Designing a minibinder against RteC

A leucine near the C-terminus of the Prevotella RteC protein sits where four residues of an 88-residue minibinder converge. All structures and outcomes here are computed predictions, with no affinity measurements behind them.

Target: MDKKVNIVIKAAQFWTQEEEDRLIKRIVDNFYDLINRSEEEGLYWTGLKCDLIDLAHMVWESGALRDRCGRPMDFQTIVRHICRVLHVREPCNPSSVISSVRARKNVRVGPLRERYLQLISKANIQDPMRLEIRRGWK

Starting binder: NAREKLIKILRTILAIYSYAAYRLKENGDEEDAKETKKKAKALKKQLKILEGDEEEDEEVEEENILNAIQFLKENGFGKPFEFEISKQ

The two are predicted to dock like this:
Amino acid sequence: MDKKVNIVIKAAQFWTQEEEDRLIKRIVDNFYDLINRSEEEGLYWTGLKCDLIDLAHMVWESGALRDRCGRPMDFQTIVRHICRVLHVREPCNPSSVISSVRARKNVRVGPLRERYLQLISKANIQDPMRLEIRRGWK
Amino acid sequence: NAREKLIKILRTILAIYSYAAYRLKENGDEEDAKETKKKAKALKKQLKILEGDEEEDEEVEEENILNAIQFLKENGFGKPFEFEISKQ
Repeated sequence: MDKKVNIVIKAAQFWTQEEEDRLIKRIVDNFYDLINRSEEEGLYWTGLKCDLIDLAHMVWESGALRDRCGRPMDFQTIVRHICRVLHVREPCNPSSVISSVRARKNVRVGPLRERYLQLISKANIQDPMRLEIRRGWK
Repeated sequence: NAREKLIKILRTILAIYSYAAYRLKENGDEEDAKETKKKAKALKKQLKILEGDEEEDEEVEEENILNAIQFLKENGFGKPFEFEISKQ
């Protein structure tokens, strides 16, 4: 009886800060590659518009995208460029979209950041944005 | 209790892969959708083995649990889950 192999499964509730930073960097790098593509490549965002804007906000906070002068690109410029690439109508006030997303109640899905971190870490899906992008007219 | 936790982990990952396969197919990525469905089928097979062994021999149940853990590790699944194995 006492010679059995015991198996204990512990679920970490949170990523370490270092692990989270690496996962965020992966998301930012994927966004960087995407935003530099031509609108003529025919890529279309098929997910929620608010999710795209929320993702752009996370990328803006990272400071990874720079303008021609080497200064961090501002939020509205990032939104304009990614919306152009993905054929999304640019919101007049992206900050208002962010406020609405953060104020949502009765939403079954968690914040986009958490959802993407889980896709990468739990399911080894390294580019979650790809799931929301269609190539071509359809 | 390890069996129950592992079943929950597998169900979560299966749900993620089912969603991913659906989105890929809707977006016209047929080849990737097919590959994703293949991974979902492998997850479902592991889940079926664990769900079906409630009244199995303790040694068979333990082996099934260890095999499922190895499957998760080989595929990079299951973070932030950690597995501890100890002998008494």

The binder's first helix covers that leucine, target Leu131, along with target Leu119 and Ala123. Its final strand pairs with the target's N-terminal strand. Each step makes one or more swaps in the parent, the best design so far.

Would dropping R23Y from the panel mean missing a better binder? No, predicted binding declines sharply. In the first helix, binder Arg23 hydrogen-bonds to target Thr46 and the Leu131 backbone and forms a salt bridge with Glu132. With tyrosine, no reliable complex emerges, perhaps because the rigid ring fits poorly here.

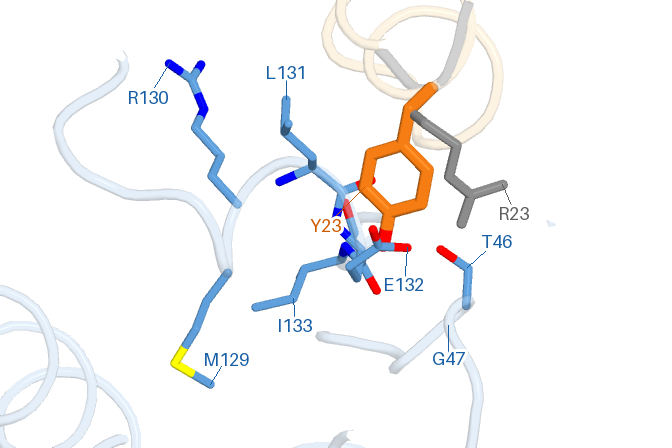
R23Y near target Thr46, Leu131 and Glu132, with the old side chain gray, the new one orange and target residues blue. Each close-up shows one of several predicted models, with close polar atoms joined by dashes; the text follows the consensus of the predictions, so the two can differ.

Does L66M show enhanced affinity over the parent? No, predicted affinity is diminished. Both side chains reach from the third helix to target Ile7, but binder Ile13 loses target Ala123. Flexible methionine may support the helices less well than branched leucine.

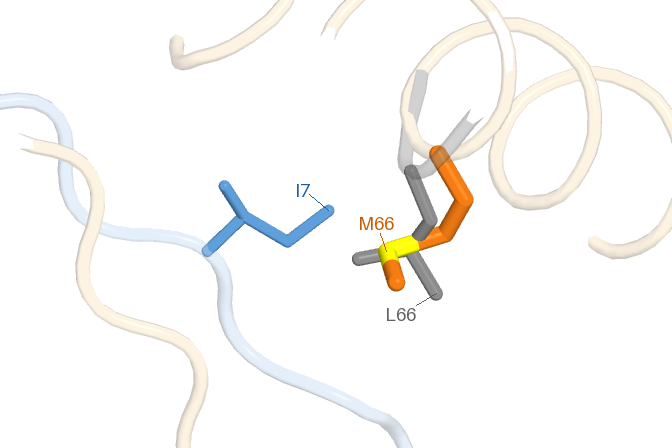
L66M beside target Ile7.

What happens to binding with I13L? It likely falls a long way. This first-helix position trades target Ala123 for Gln118, and the binder shifts, with its Ile16 and Tyr17 also leaving Ala123. New contacts form, but isoleucine's shape seems to seat the helix better than its equally hydrophobic isomer.

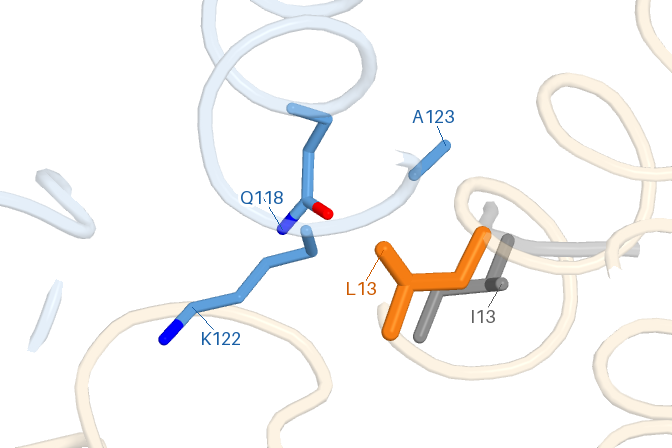
I13L among target Gln118, Lys122 and Ala123.

Can I order G76Q without worrying about losing binding? No, binding likely drops. The binder's loop glycine only grazes target Ser121 and Asn124. Glutamine finds no lasting partner, and neighboring Asn75 loses its backbone hydrogen bond to target Asn124.

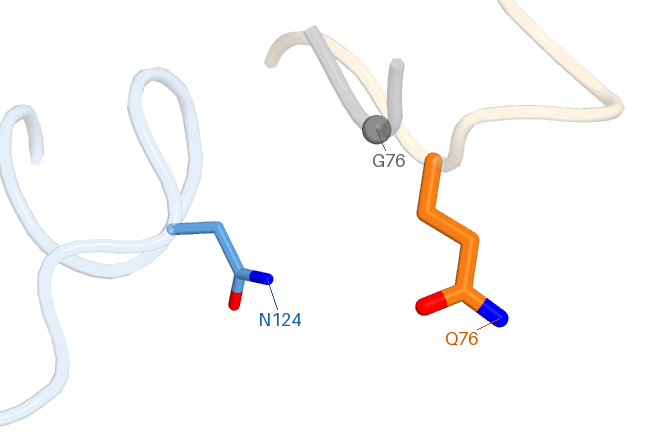
G76Q near target Asn124.

Is Q88F better, worse or the same as the parent? About the same, by prediction. Either residue ends the binder's strand with a backbone bond to target Lys4 and a side chain against Asn6. Pairing through the backbone probably explains the tolerance.

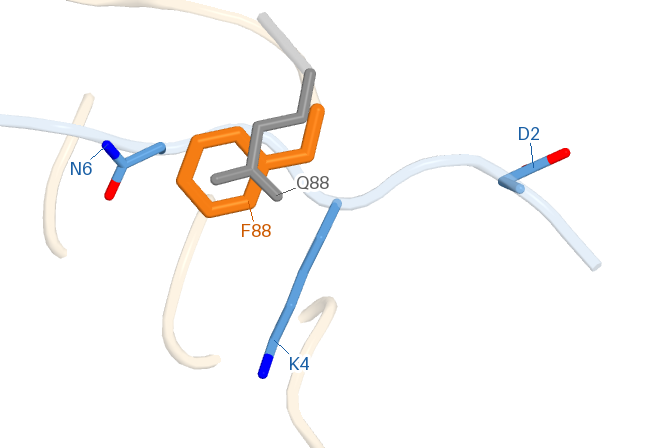
Q88F with target Asp2, Lys4 and Asn6.

Is G76T enhancing, neutral or detrimental? Detrimental, as modelled. Threonine gains contact with target Lys122, but binder Asn75 again loses its bond to Asn124, and binder Ile13 and Phe77 leave Ala123. Both replacements suggest that this loop benefits from glycine's small size and backbone freedom.

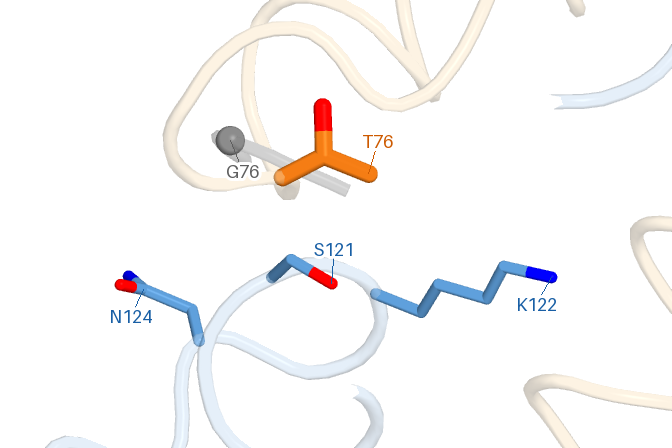
G76T with target Ser121, Lys122 and Asn124.

Would skipping R23N mean missing a better binder? No, it is predicted to bind about the same. Asparagine keeps contact with target Leu131 and replaces arginine's polar network with a hydrogen bond to Arg134. The binder shifts, its Tyr17 now bonding to target Gln118. The salt bridge thus seems dispensable when a compact polar residue finds another partner.

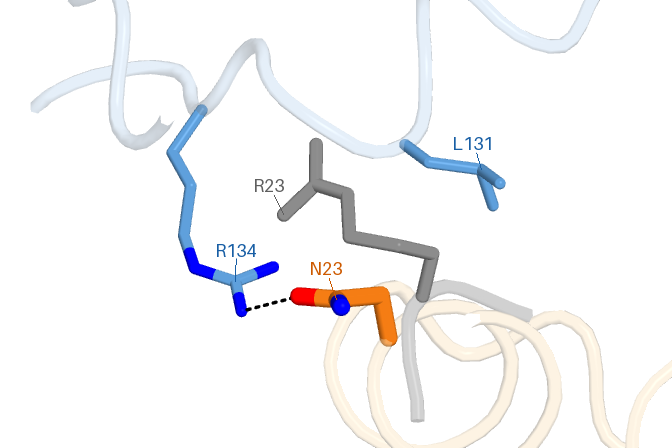
R23N with target Leu131 and Arg134.

Does I69M improve affinity over the parent? No, computed affinity falls. Methionine reaches from the third helix to target Ile7, which isoleucine only brushes, but binder contacts with target Ala123, Asn124 and Ile125 are lost. The extra reach may come at the cost of helix packing.

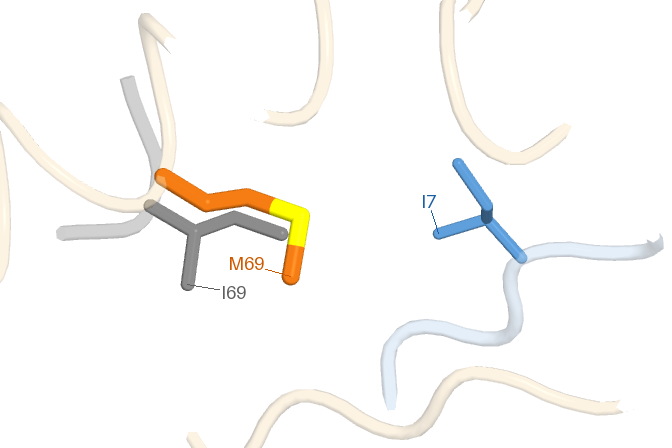
I69M beside target Ile7.

What does N75Q do to binding? It likely goes down. Binder Asn75, ending the third helix, makes a backbone hydrogen bond with target Asn124. Glutamine hardly meets that residue, and the following loop loses backbone bonds to target Ser121 and Lys122. One extra methylene may be enough to unsettle the turn.

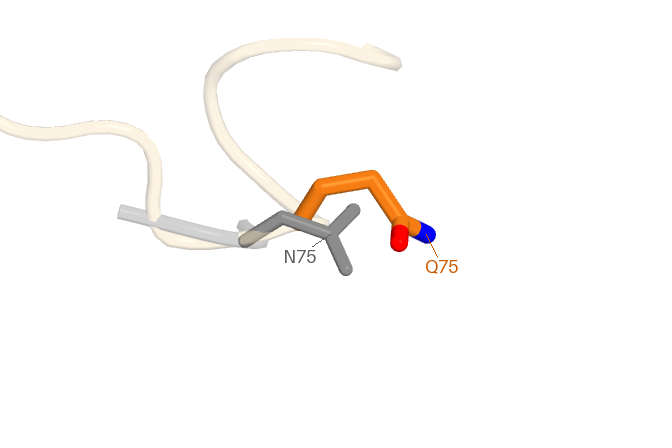
N75Q, with no target residue close enough to be drawn.

Can I order L6F without risking binding? No, a steep drop is predicted. Binder Leu6, early in the first helix, rests against target Ile9. Phenylalanine leaves no dependable binding arrangement, suggesting too little room for a ring.

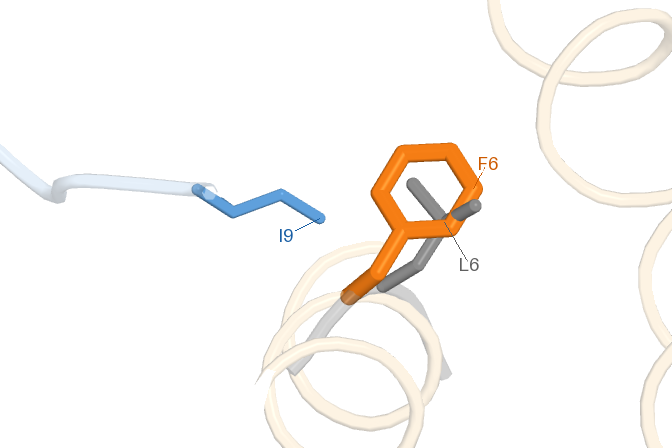
L6F beside target Ile9.

Is the combination of T12W, D29M and E82Q better, worse or the same? Far worse, by prediction. In the parent, first-helix Thr12 skims target Lys122, loop Asp29 skims Arg130 and Ile133, and loop Glu82 pairs with the Lys10 backbone. The variant yields no credible complex, and no single swap can be blamed.

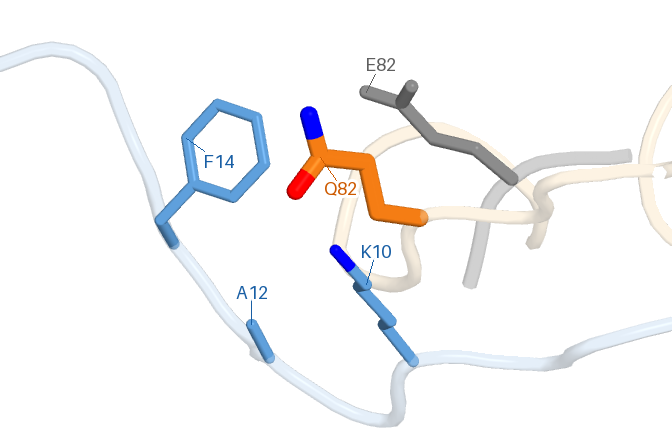
E82Q with target Lys10, Ala12 and Phe14.

How would you classify the effect of E84R on affinity? Enhancing, as computed, so this becomes the parent. The binder's strand keeps its backbone bond to target Val8, but a salt bridge with target Lys10 gives way to two nearby positive charges. That would ordinarily be unfavorable, and the contacts do not explain the gain.

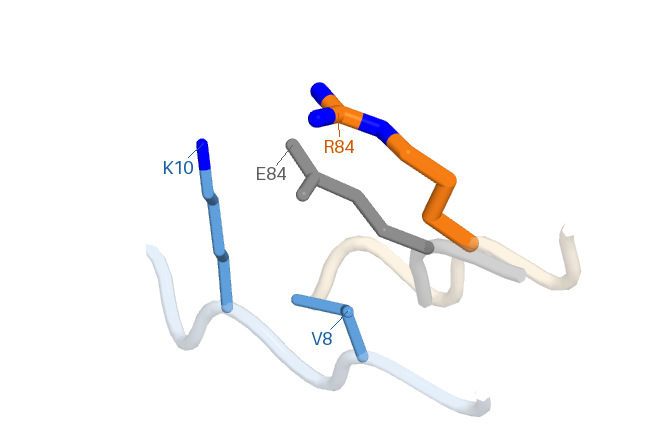
E84R with target Val8 and Lys10.

Would leaving out N27V mean missing a better binder? No, predicted binding declines greatly. At the end of the first helix, binder Asn27 hydrogen-bonds to target Thr46 and the Leu131 backbone. Valine still touches target Ile133 and Arg134, but its hydrocarbon side chain cannot make those bonds, which probably anchor the helix.

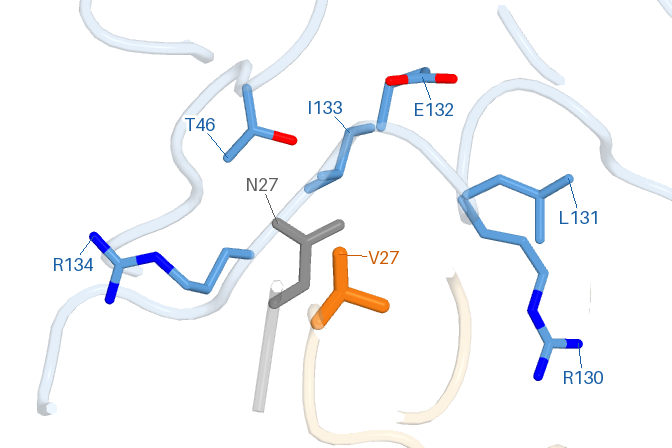
N27V among target Thr46, Leu131, Ile133 and Arg134.

Does N27V together with E82T and K87Y show enhanced affinity? No, predicted affinity is much diminished. Besides Asn27, this replaces binder Glu82, which contacts target Lys10, and strand residue Lys87, which grazes Lys4. No convincing complex forms. N27V is costly alone, so the other swaps cannot be judged separately.

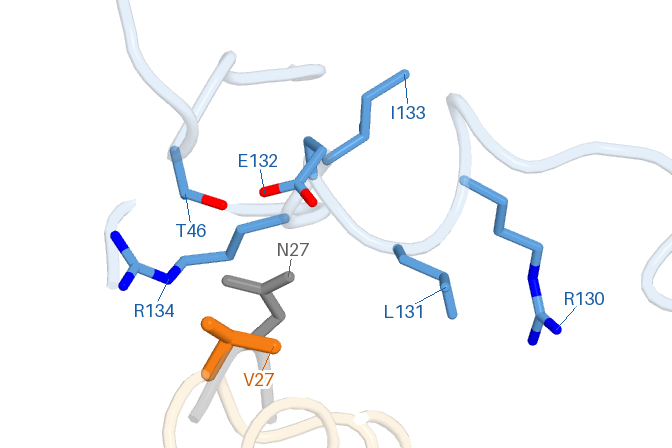
N27V with target Thr46, Leu131 and Arg134.

What happens to binding with S86T? It likely goes down. Threonine keeps the strand's backbone bond to target Asn6, yet the binder shifts and its Ile13, Ile16 and Tyr17 lose contacts with target Ala123. Threonine usually suits strands, and the local contacts leave this shift unexplained.

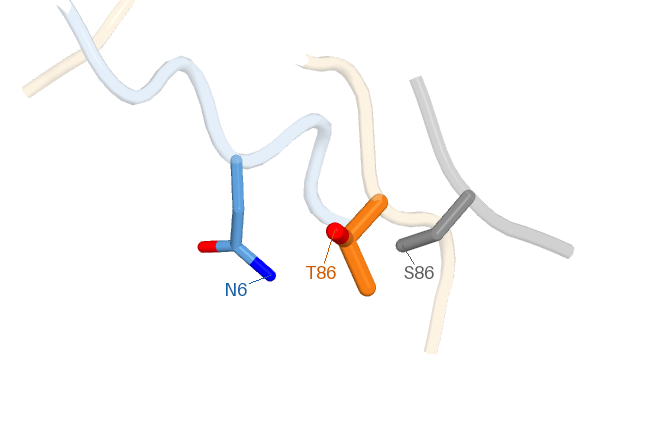
S86T beside target Asn6.

Can I order G28E, K45R and E82W together without losing binding? Yes, binding is expected to improve, and all three join E84R in the parent. Neither loop position 28 nor second-helix position 45 holds a steady target contact, before or after. Trp82 lays its ring against target Lys122 and pairs with the Ala12 backbone, where Glu82 paired with Lys10. Binder Phe81 also gains target Trp15 and Glu19. This suggests a slide in strand pairing, though no swap can take sole credit.

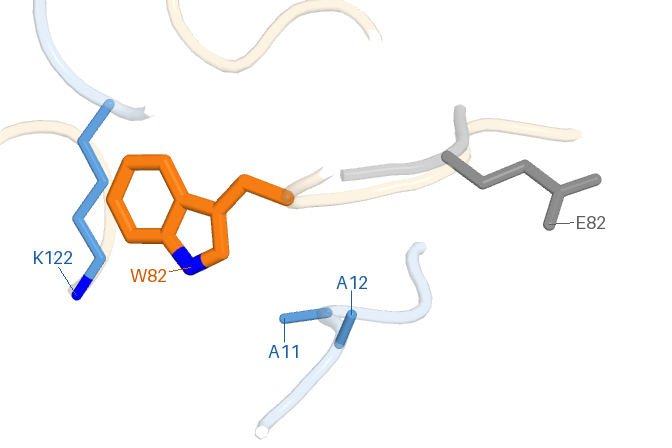
E82W with target Ala11, Ala12 and Lys122.

Is K87W better, worse or the same as this parent? Worse, by prediction. Binder Lys87 lies against target Val5, whereas tryptophan finds no stable contact. Backbone bonds from binder Trp82, Arg84 and Gln88 to target Ala12, Lys10 and Asn6 also vanish, so the bulky ring may disrupt the strand pairing.

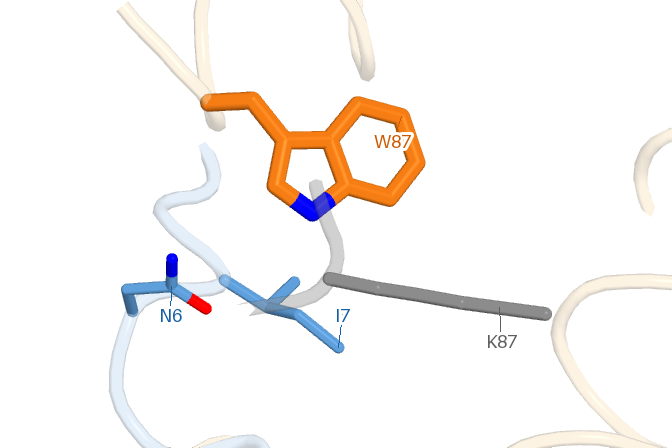
K87W near target Asn6 and Ile7.

Is F81Y enhancing, neutral or detrimental? Enhancing, as modelled, and it is carried forward. In the binder's loop, phenylalanine touches target Trp15, Glu19 and Leu23. Tyrosine instead makes a backbone bond with target Phe14, which binder Arg84 now touches too. The hydroxyl may favor a more exposed ring position that lets the pairing extend.

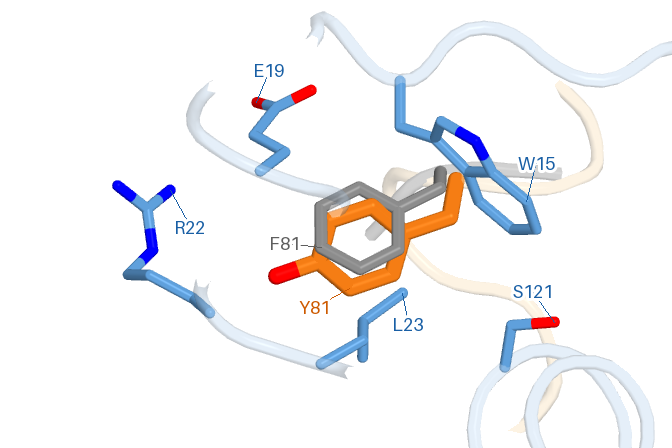
F81Y with target Trp15, Glu19, Arg22, Leu23 and Ser121.

Would omitting S86T from this parent mean missing a better binder? No, predicted binding declines. Binder Ser86 now pairs with target Val8, but threonine pairs with Asn6, and binder Gln88 loses Val8. In both backgrounds, the added methyl seems to disturb how the binder sits.

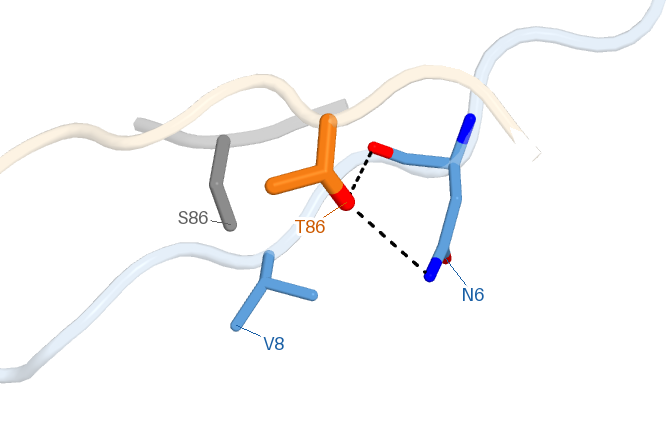
S86T with target Asn6 and Val8.

The best design carries G28E, K45R, F81Y, E82W and E84R. It is predicted to bind far better than the start, with a confidently modelled interface.

Final binder: NAREKLIKILRTILAIYSYAAYRLKENEDEEDAKETKKKAKALKRQLKILEGDEEEDEEVEEENILNAIQFLKENGFGKPYWFRISKQ

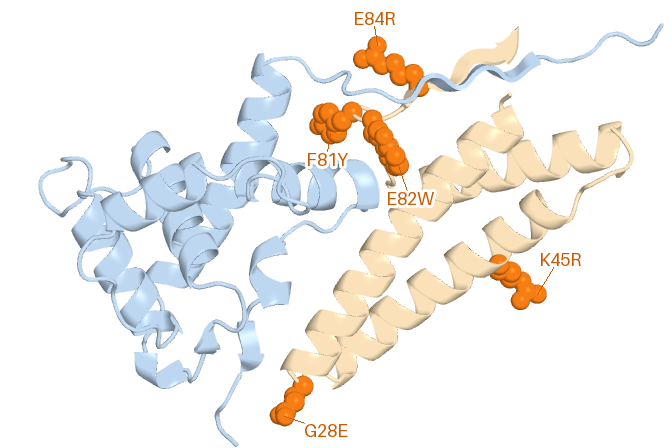
The final complex, with the target pale blue, the binder pale orange and side chains that differ from the start as orange spheres.

Against this target, the predictions favor a closely fitted first helix: binder Leu6 on target Ile9, Ile13 and Ile16 on Ala123, and Ala20 and Leu24 on Leu131. Near target Thr46 and Leu131 they favor hydrogen-bonding side chains, with asparagine at binder position 27 and arginine or asparagine at 23. Branched Leu66 and Ile69 suit the binder's face toward target Ile7, while Asn75 and Gly76 suit the turn by target Asn124.

They also favor extended backbone pairing, with binder Tyr81, Trp82, Arg84, Ser86 and Gln88 facing target Phe14, Ala12, Lys10, Val8 and Asn6, although Trp82 is supported only in combination. The binder changes they disfavor are phenylalanine at 6, leucine at 13, tyrosine at 23, valine at 27, methionine at 66 or 69, glutamine at 75, glutamine or threonine at 76, threonine at 86 and tryptophan at 87.